# Nanobody contacts on a glutaredoxin domain-containing protein

The nanobody covers one helix of its target, a glutaredoxin domain-containing protein, together with the loops beside it. The helix presents both charged and hydrophobic side chains, and the loop that follows it offers a methionine.

Target sequence: MEVNVYSIPTCAWCEKLKTWMKKKKISFIEHDLTESDSARDEMIEKSHQMATPVTIVKFFEEKEEDGEIIKTLVKENVVVGFEEKKLEAALKEE

Starting nanobody: EVQLVESGGGLVQAGGSLRLSCVASGIPISDLFLAWYRQPPGNERDWVATITSDKPYYADSVKGRFTVSRDNAKNTLYLQMNSLEPEDTATYYCWDMLHGIWGQGTLVTVSS

Folding the sequences together gives this model.
């Protein structure tokens, strides 16, 4: 499972989301929209809106092929804003 | 201080065209993350269009009719509005997500 948070440094709801994830001991990758056009593109393409925070939870299947580990994306959940029930549901693969 | 000033609004007949400008000051536009929003009379502000690097994104309601672009040398974001309809009537705003800054807005009225 890979948790991706798209945020800006001055966003109060982004800070609340990150604090909530830390309390739940959820590891996440922070994508700072002030620093990355590819993060901005991903955020808009997946959420279909101009908002922060956006959380994208990716689930992978791992296989070893030719001595290398290959990760395949099998599910992706997108949550716009700090929506605790939606975030909890998104963090479940099933 | 980052400031955004919209212009180019006015009264236009259905089927007509307008070009809106949003001039940024205080920071290069390449350091901003700008979007066009609009607020129809008596309604909430709705997202219209955004441009990242040089990749545009549009709300479904304006796709194919509106074109967002920017000119870094003029520090300006543009919205070209073609095939205007009465439901496009709104105050149009420029917004910078990175600083939470709105412009004052420019009124577009499309008459039938």
């Amino acid at each position: 499972m890979e948790v991706n948070v798209y945020s800006i440094p001055t966003c109060a709801w982004c800070e609340k989301l990150k604090t909530w994830m830390k309390k739940k001991k959820i590891s996440f990758i922070e994508h700072d929209l002030t620093e990355s056009d590819s993060a901005r593109d991903e955020m808009i393409e997946k959420s279909h809106q101009m908002a922060t925070p956006v959380t994208i939870v990716k689930f992978f299947e791992e296989k070893e092929e030719d001595g290398e580990i290959i990760k395949t994306l099998v599910k992706e959940n997108v949550v716009v804003g700090f929506e605790e029930k939606k975030l909890e549901a998104a963090l479940k693969e099933e | 201080e980052v400031q955004l000033v919209e212009s180019g609004g006015g009264l236009v007949q259905a089927g007509g065209s307008l070009r809106l400008s949003c001039v940024a000051s205080g920071i290069p536009i390449s350091d901003l993350f700008l979007a066009w929003y609009r607020q129809p009379p008596g309604n909430e502000r709705d997202w219209v269009a955004t441009i990242t690097s040089d990749k545009p994104y549009y709300a479904d309601s304006v796709k194919g009719r509106f074109t967002v672009s920017r000119d870094n040398a003029k520090n300006t974001l543009y919205l070209q509005m073609n095939s205007l309809e009465p439901e496009d009537t709104a105050t149009y705003y420029c917004w910078d997500m990175l600083h939470g800054i709105w412009g004052q807005g420019t009124l577009v009225t499309v008459s039938s």

In the starting model, binder F33, A35, W47, T50, W95 and M97 surround target M50, while binder T52, K55 and Y57 face the target acids D41 and E45. Structures and binding effects alike are computed, not measured, and reflect how a structure prediction model rates the interface. Each step mutates the binder in the reference, meaning the best design so far, and is judged against it.

## The helix face and the methionine loop

Step 1 introduces L32→D/Y57→N, which is predicted to impair binding severely. In the reference, binder L32 only grazes target R40, whereas Y57 in CDR2 hydrogen-bonds to target D41 and E45 and lies against I44. The mutant cannot be placed reliably. Losing the tyrosine's reach and adding an acid near an acidic helix are both plausible causes.

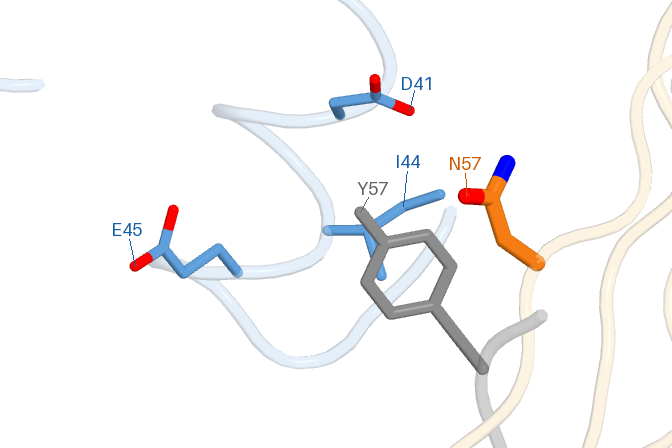
Y57→N beside target D41, I44 and E45, with the old side chain gray, the new one orange and target residues blue. These views use one predicted model apiece and draw its polar contacts as dashes; some don't hold up in repeat predictions, and the text doesn't count them.

In step 2, M97→D is predicted to impair binding greatly. This CDR3 methionine rests against target M43, M50, A51 and T52, and with aspartate no dependable complex emerges. A short, charged side chain probably pays heavily for shedding water in such nonpolar surroundings.

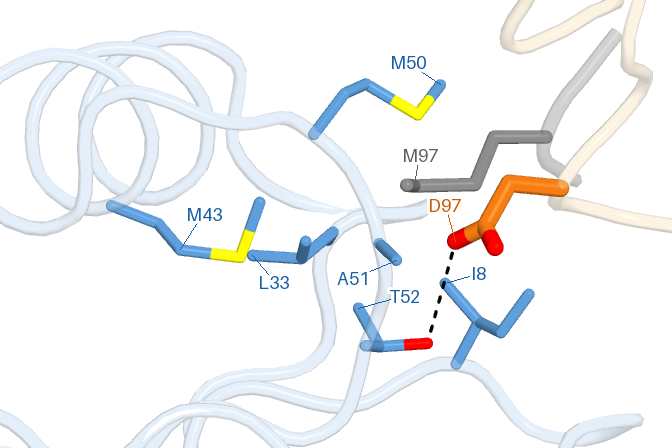
M97→D among target I8, L33, M43, M50, A51 and T52.

Step 3, F33→T/L98→K, is expected to impair binding. Binder F33 in CDR1 spans target R40, M43, I44 and M50, but threonine reaches only R40. In CDR3, lysine merely brushes target T34, where leucine sits more closely. Reduced hydrophobic packing is a likely cause, although the mutations cannot be separated.

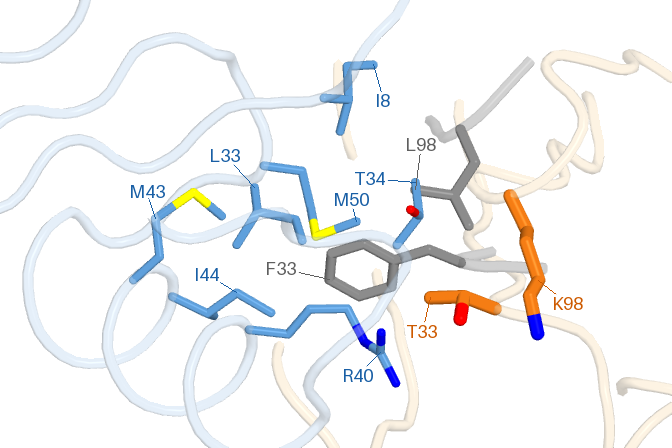
F33→T/L98→K with target residues including T34, R40, M43, I44 and M50.

With W95→M in step 4, predicted binding is essentially unchanged. The CDR3 tryptophan touches target M50, while the methionine makes no persistent target contact. That packing appears dispensable here, perhaps because other binder residues also enclose M50. The starting design remains the reference.

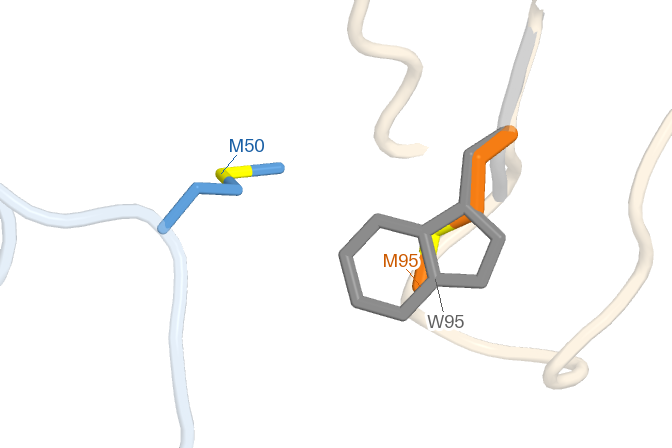
W95→M next to target M50.

Step 5 combines F33→T/K55→Q and is predicted to impair binding sharply. The mutations remove the ring covering target M43, I44 and M50, along with the CDR2 charge that pairs with target E45. Either loss could matter, but the mutant's placement is too uncertain for its contacts to be read.

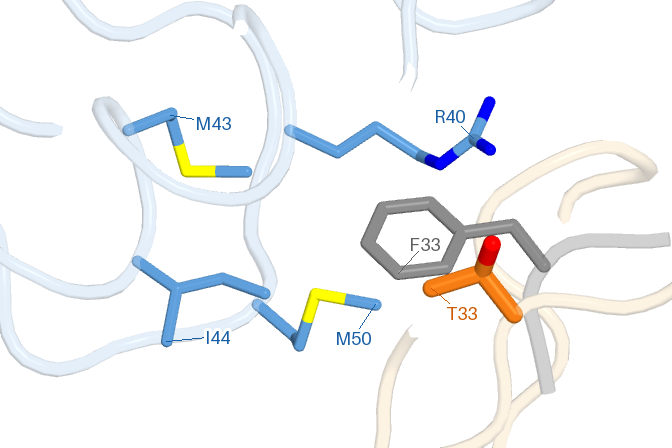
F33→T facing target R40, M43, I44 and M50.

The pair in step 6, K55→R/L98→T, leaves predicted binding about level and is not retained. Arginine forms a salt bridge with target D41 in place of lysine's with E45, and threonine still meets target T34. Binder M97 also trades target M43 for I8. Exchanging contacts for similar ones may explain the neutral result.

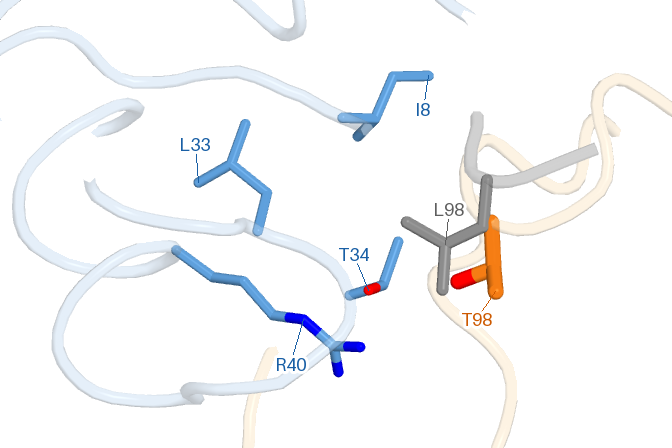
L98→T near target I8, L33, T34 and R40.

Step 7, K55→R/M97→L, is predicted to improve binding and becomes the reference. Arginine keeps the salt bridge to target E45, and leucine retains target M50, A51 and T52 while giving up M43. Nearby, binder Y37 gains packing against target M50, binder W47 reaches target I44, and binder W95 switches from packing against M50 to hydrogen-bonding with its backbone. The shorter, branched leucine may let this loop seat better, although the step does not isolate its effect.

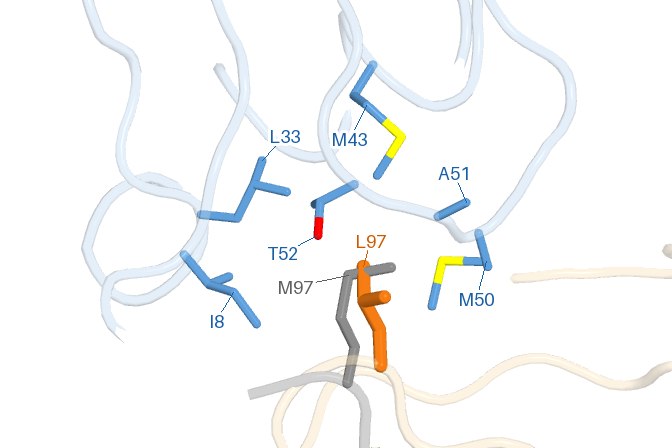
M97→L among target I8, L33, M43, M50, A51 and T52.

## The acidic edge and the adjoining CDR1

In step 8, Y57→R is predicted to impair binding. Arginine maintains contact with target I44 but lacks the tyrosine's hydrogen bonds to D41 and E45, and binder R55 loses its salt bridge to E45. Positive charge alone thus seems insufficient at this acidic patch. The rigid ring probably helps by packing on the helix while holding its hydroxyl in position.

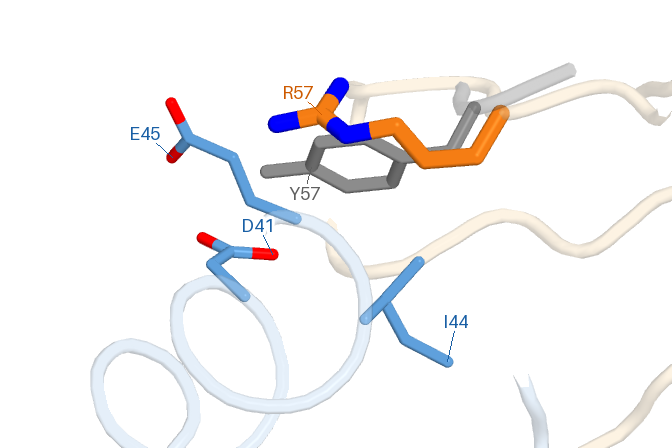
Y57→R beside target D41, I44 and E45.

For A35→P/R55→L, step 9, the predicted impairment of binding is large. In the reference, binder A35 touches target M50 and binder R55 pairs with target E45; the mutant yields no trustworthy arrangement. Proline may distort the strand beneath M50, and leucine cannot form a salt bridge, but their shares in the loss are unknown.

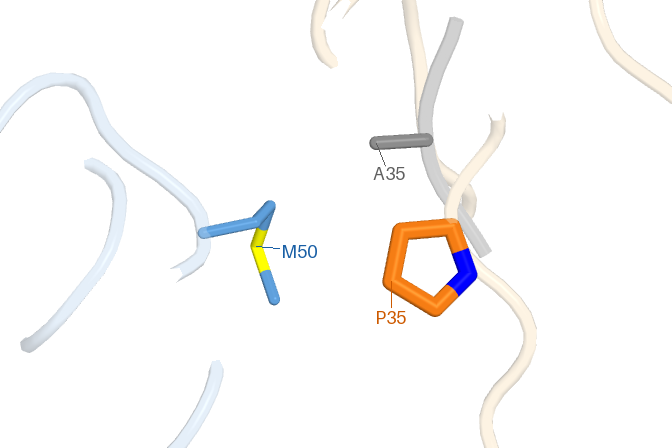
A35→P next to target M50.

## The CDR3 patch and the CDR2 rim

Step 10 makes the single mutation L98→F, which is predicted to improve binding. In the reference, this leucine only skims target I8, T10, T34 and R40. Phenylalanine settles against target I8, L33, T34 and R40, and binder W47 gains contact with target Q49. The larger, flat ring appears to fill a partly hydrophobic patch that leucine leaves loosely covered. F98 is carried forward.

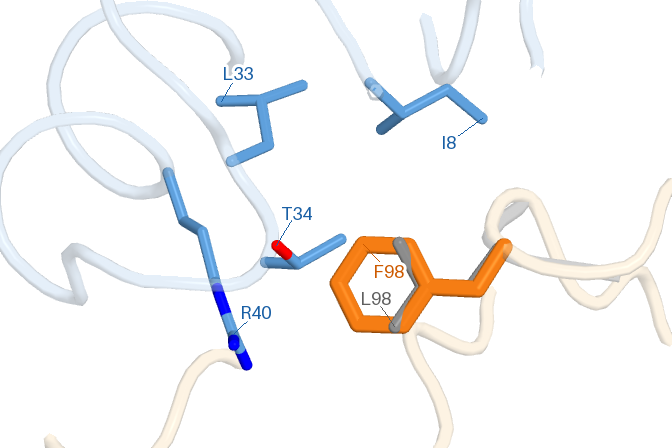
L98→F near target I8, L33, T34 and R40.

S53→Y/F98→W, in step 11, is expected to impair binding substantially. Tyrosine forfeits the serine's hydrogen bond to target D37 and finds no lasting partner. Tryptophan leaves the phenylalanine's patch for target C11 and W13, while binder F33 loses target M43 and I44. The added bulk at one or both sites probably shifts the nanobody away from its central contacts.

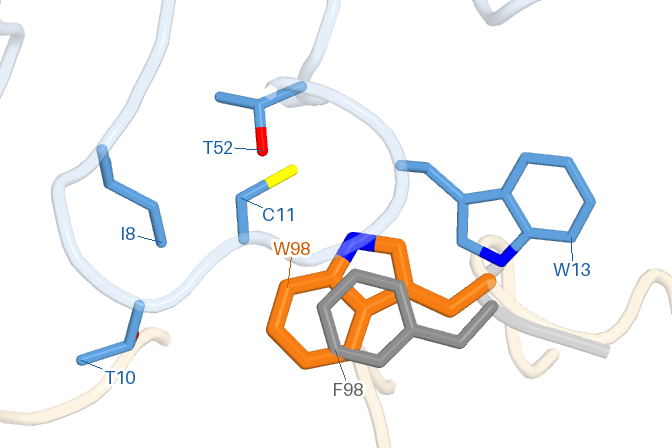
F98→W with target I8, T10, C11, W13 and T52, the old binder superimposed on the new pose.

Step 12 brings T50→L/R55→I and is predicted to impair binding strongly. Local contacts explain little: either residue at binder position 50 meets target I44 and M50, and position 55 only grazes target D41 in both the current reference and the mutant. Binder Y37, however, loses its hydrogen bonds to target Q49 and the M50 backbone. The larger leucine might displace that loop, at a cost that new hydrogen bonds to target R40 and D41 do not repay.

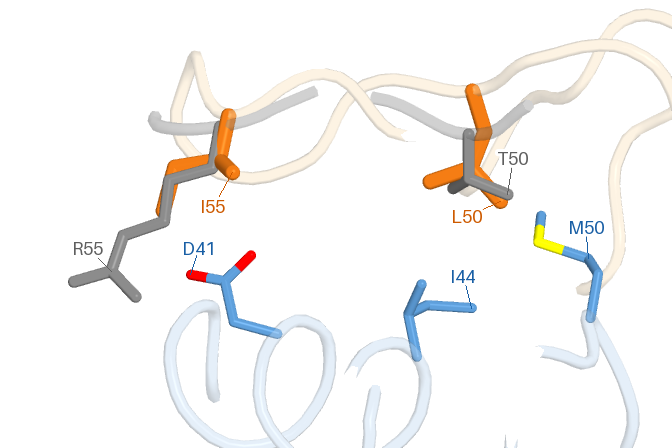
T50→L/R55→I with target D41, I44 and M50.

In step 13, S53→G/F98→L is predicted to impair binding by a wide margin. Glycine lacks the hydroxyl that bonds to target D37, and leucine keeps only target T34 from the phenylalanine's patch. Binder Y37 and W47 also lose contacts. The result agrees with step 10 on the value of the ring, though glycine may contribute to the loss.

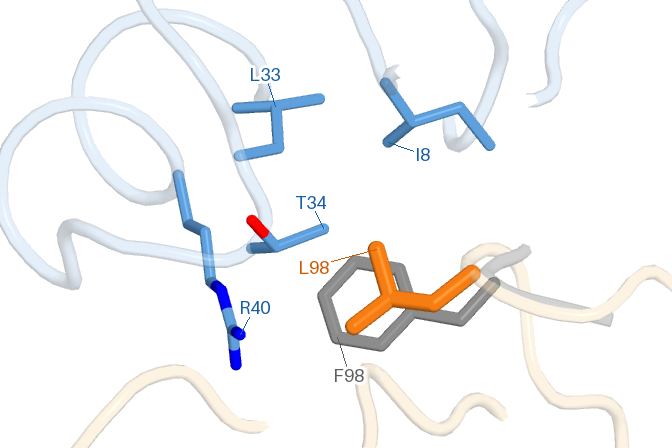
F98→L near target I8, L33, T34 and R40.

Step 14, T52→N/G100→Q, is predicted to improve binding, and both mutations enter the reference. Like threonine, asparagine hydrogen-bonds to target D41 and lies against R40, but it also bonds to the side chain and backbone of target D37. Binder R55 gains a salt bridge to that same aspartate. Q100 in CDR3 makes only glancing contact with target I8, T10 and C11. The richer CDR2 network is a plausible explanation, but neither mutation is tested alone.

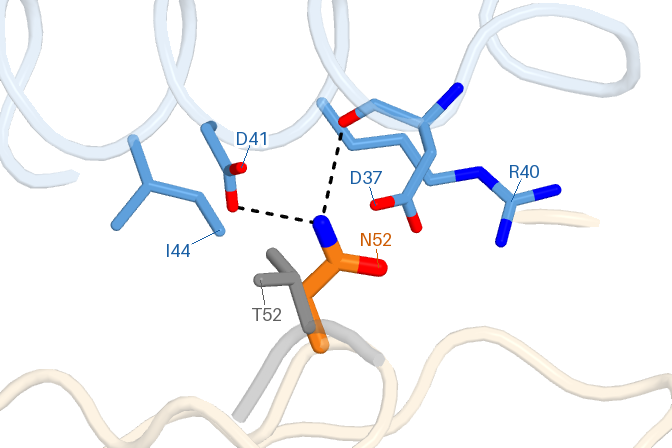
Binder T52→N facing target D37, R40, D41 and I44.

## The hydrophobic center and its polar border

The reversion L97→M in step 15 is predicted to impair binding greatly. Methionine keeps the leucine's partners and adds target I8 and M43. At the same time, binder Y37 loses its hydrogen bond to target Q49 and its packing against M50, and binder W95 loses its bond to the M50 backbone. This partly reverses the changes of step 7 and suggests that a side chain can touch more of the target while spoiling its neighbors' fit.

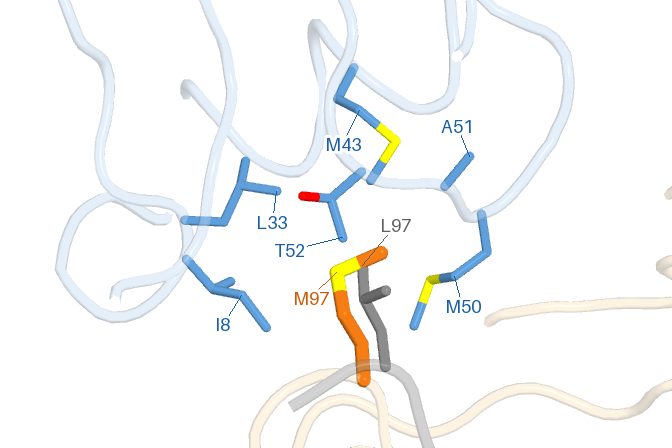
L97→M among target I8, L33, M43, M50, A51 and T52.

Step 16 tests F33→I, with a large predicted impairment of binding. Isoleucine retains target R40 but loses M43, I44 and M50, as threonine does in step 3. Binder A35, Y37 and W95 also lose contacts with the methionine loop. Hydrophobicity alone appears inadequate here without the reach of the ring.

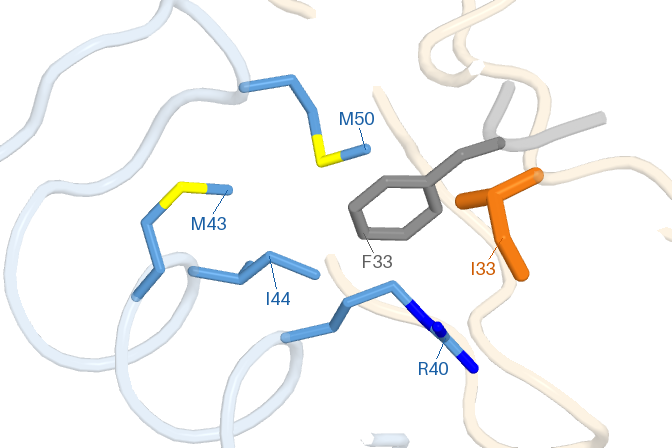
F33→I facing target R40, M43, I44 and M50.

In step 17, F33→R/Y57→W is expected to impair binding. Arginine reaches target M50 but loses M43 and I44, and it places a positive charge close to target R40. Tryptophan preserves the tyrosine's packing and its hydrogen bond to target D41, though not the one to E45. Charge repulsion, reduced hydrophobic cover and the missing bond may all contribute.

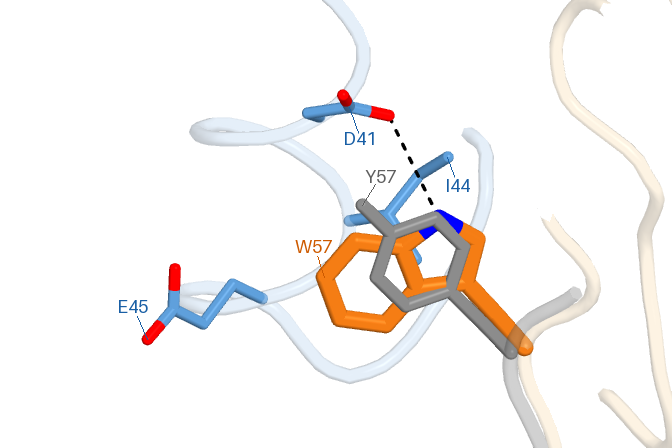
Y57→W beside target D41, I44 and E45.

Step 18, N52→E/R55→Q, is predicted to impair binding severely. Glutamate replaces the asparagine's hydrogen bonds with a negative charge near target D41, and glutamine gives up the arginine's salt bridges to target D37 and D41. Binder S53 also loses its bond to D37. Together, the mutations probably make CDR2 too negative for this face of the helix.

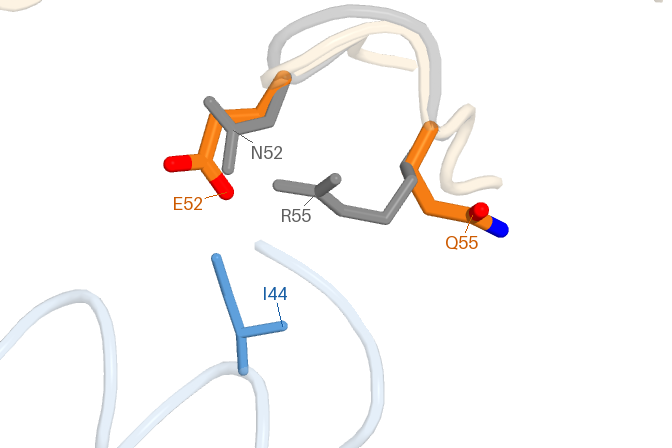
N52→E/R55→Q with target I44, the old binder superimposed on the new pose.

## The interface as a whole

The best design is the one from step 14, which carries T52→N/K55→R/M97→L/L98→F/G100→Q. It is predicted to bind far better than the starting nanobody, and its interface is modelled with confidence.

Final nanobody: EVQLVESGGGLVQAGGSLRLSCVASGIPISDLFLAWYRQPPGNERDWVATINSDRPYYADSVKGRFTVSRDNAKNTLYLQMNSLEPEDTATYYCWDLFHQIWGQGTLVTVSS

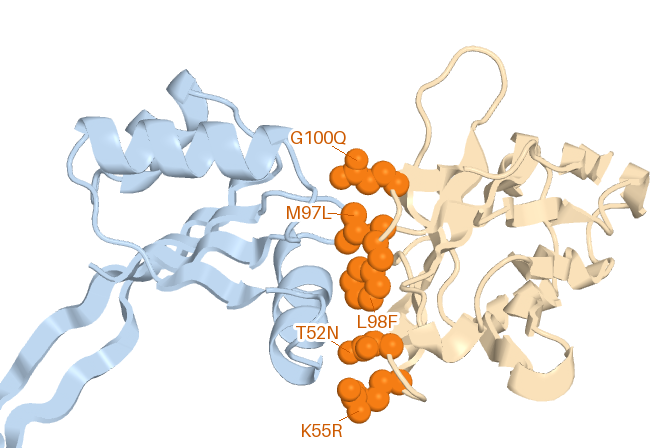
The whole final complex, with the target pale blue, the binder pale orange and side chains that differ from the start as orange spheres.

The predictions favor a closely fitted hydrophobic center. Phenylalanine at binder position 33 spans target R40, M43, I44 and M50, and another at position 98 covers the patch formed by target I8, L33, T34 and R40. Leucine is preferred to methionine at binder position 97, apparently because it lets binder Y37 and W95 hydrogen-bond more fully to the loop bearing target Q49 and M50. The small binder residues A35 and T50 complete this region.

Along the target acids D37, D41 and E45, the favored binder offers hydrogen-bond donors and positive charge: asparagine at 52, serine at 53, a basic residue at 55 and tyrosine at 57. Of these, only the tyrosine is supported by a single mutation, and the contribution of binder Q100 is likewise unresolved.

The predictions argue against an acid at binder position 97, a shorter or charged side chain at 33, and arginine at 57. Paired mutations also caution against making CDR2 more negative, placing proline at 35, adding bulk at 50 or 53, and going larger than phenylalanine at 98. Added contacts tend to be favored only when the packing on the helix and the hydrogen bonds to the methionine loop are preserved.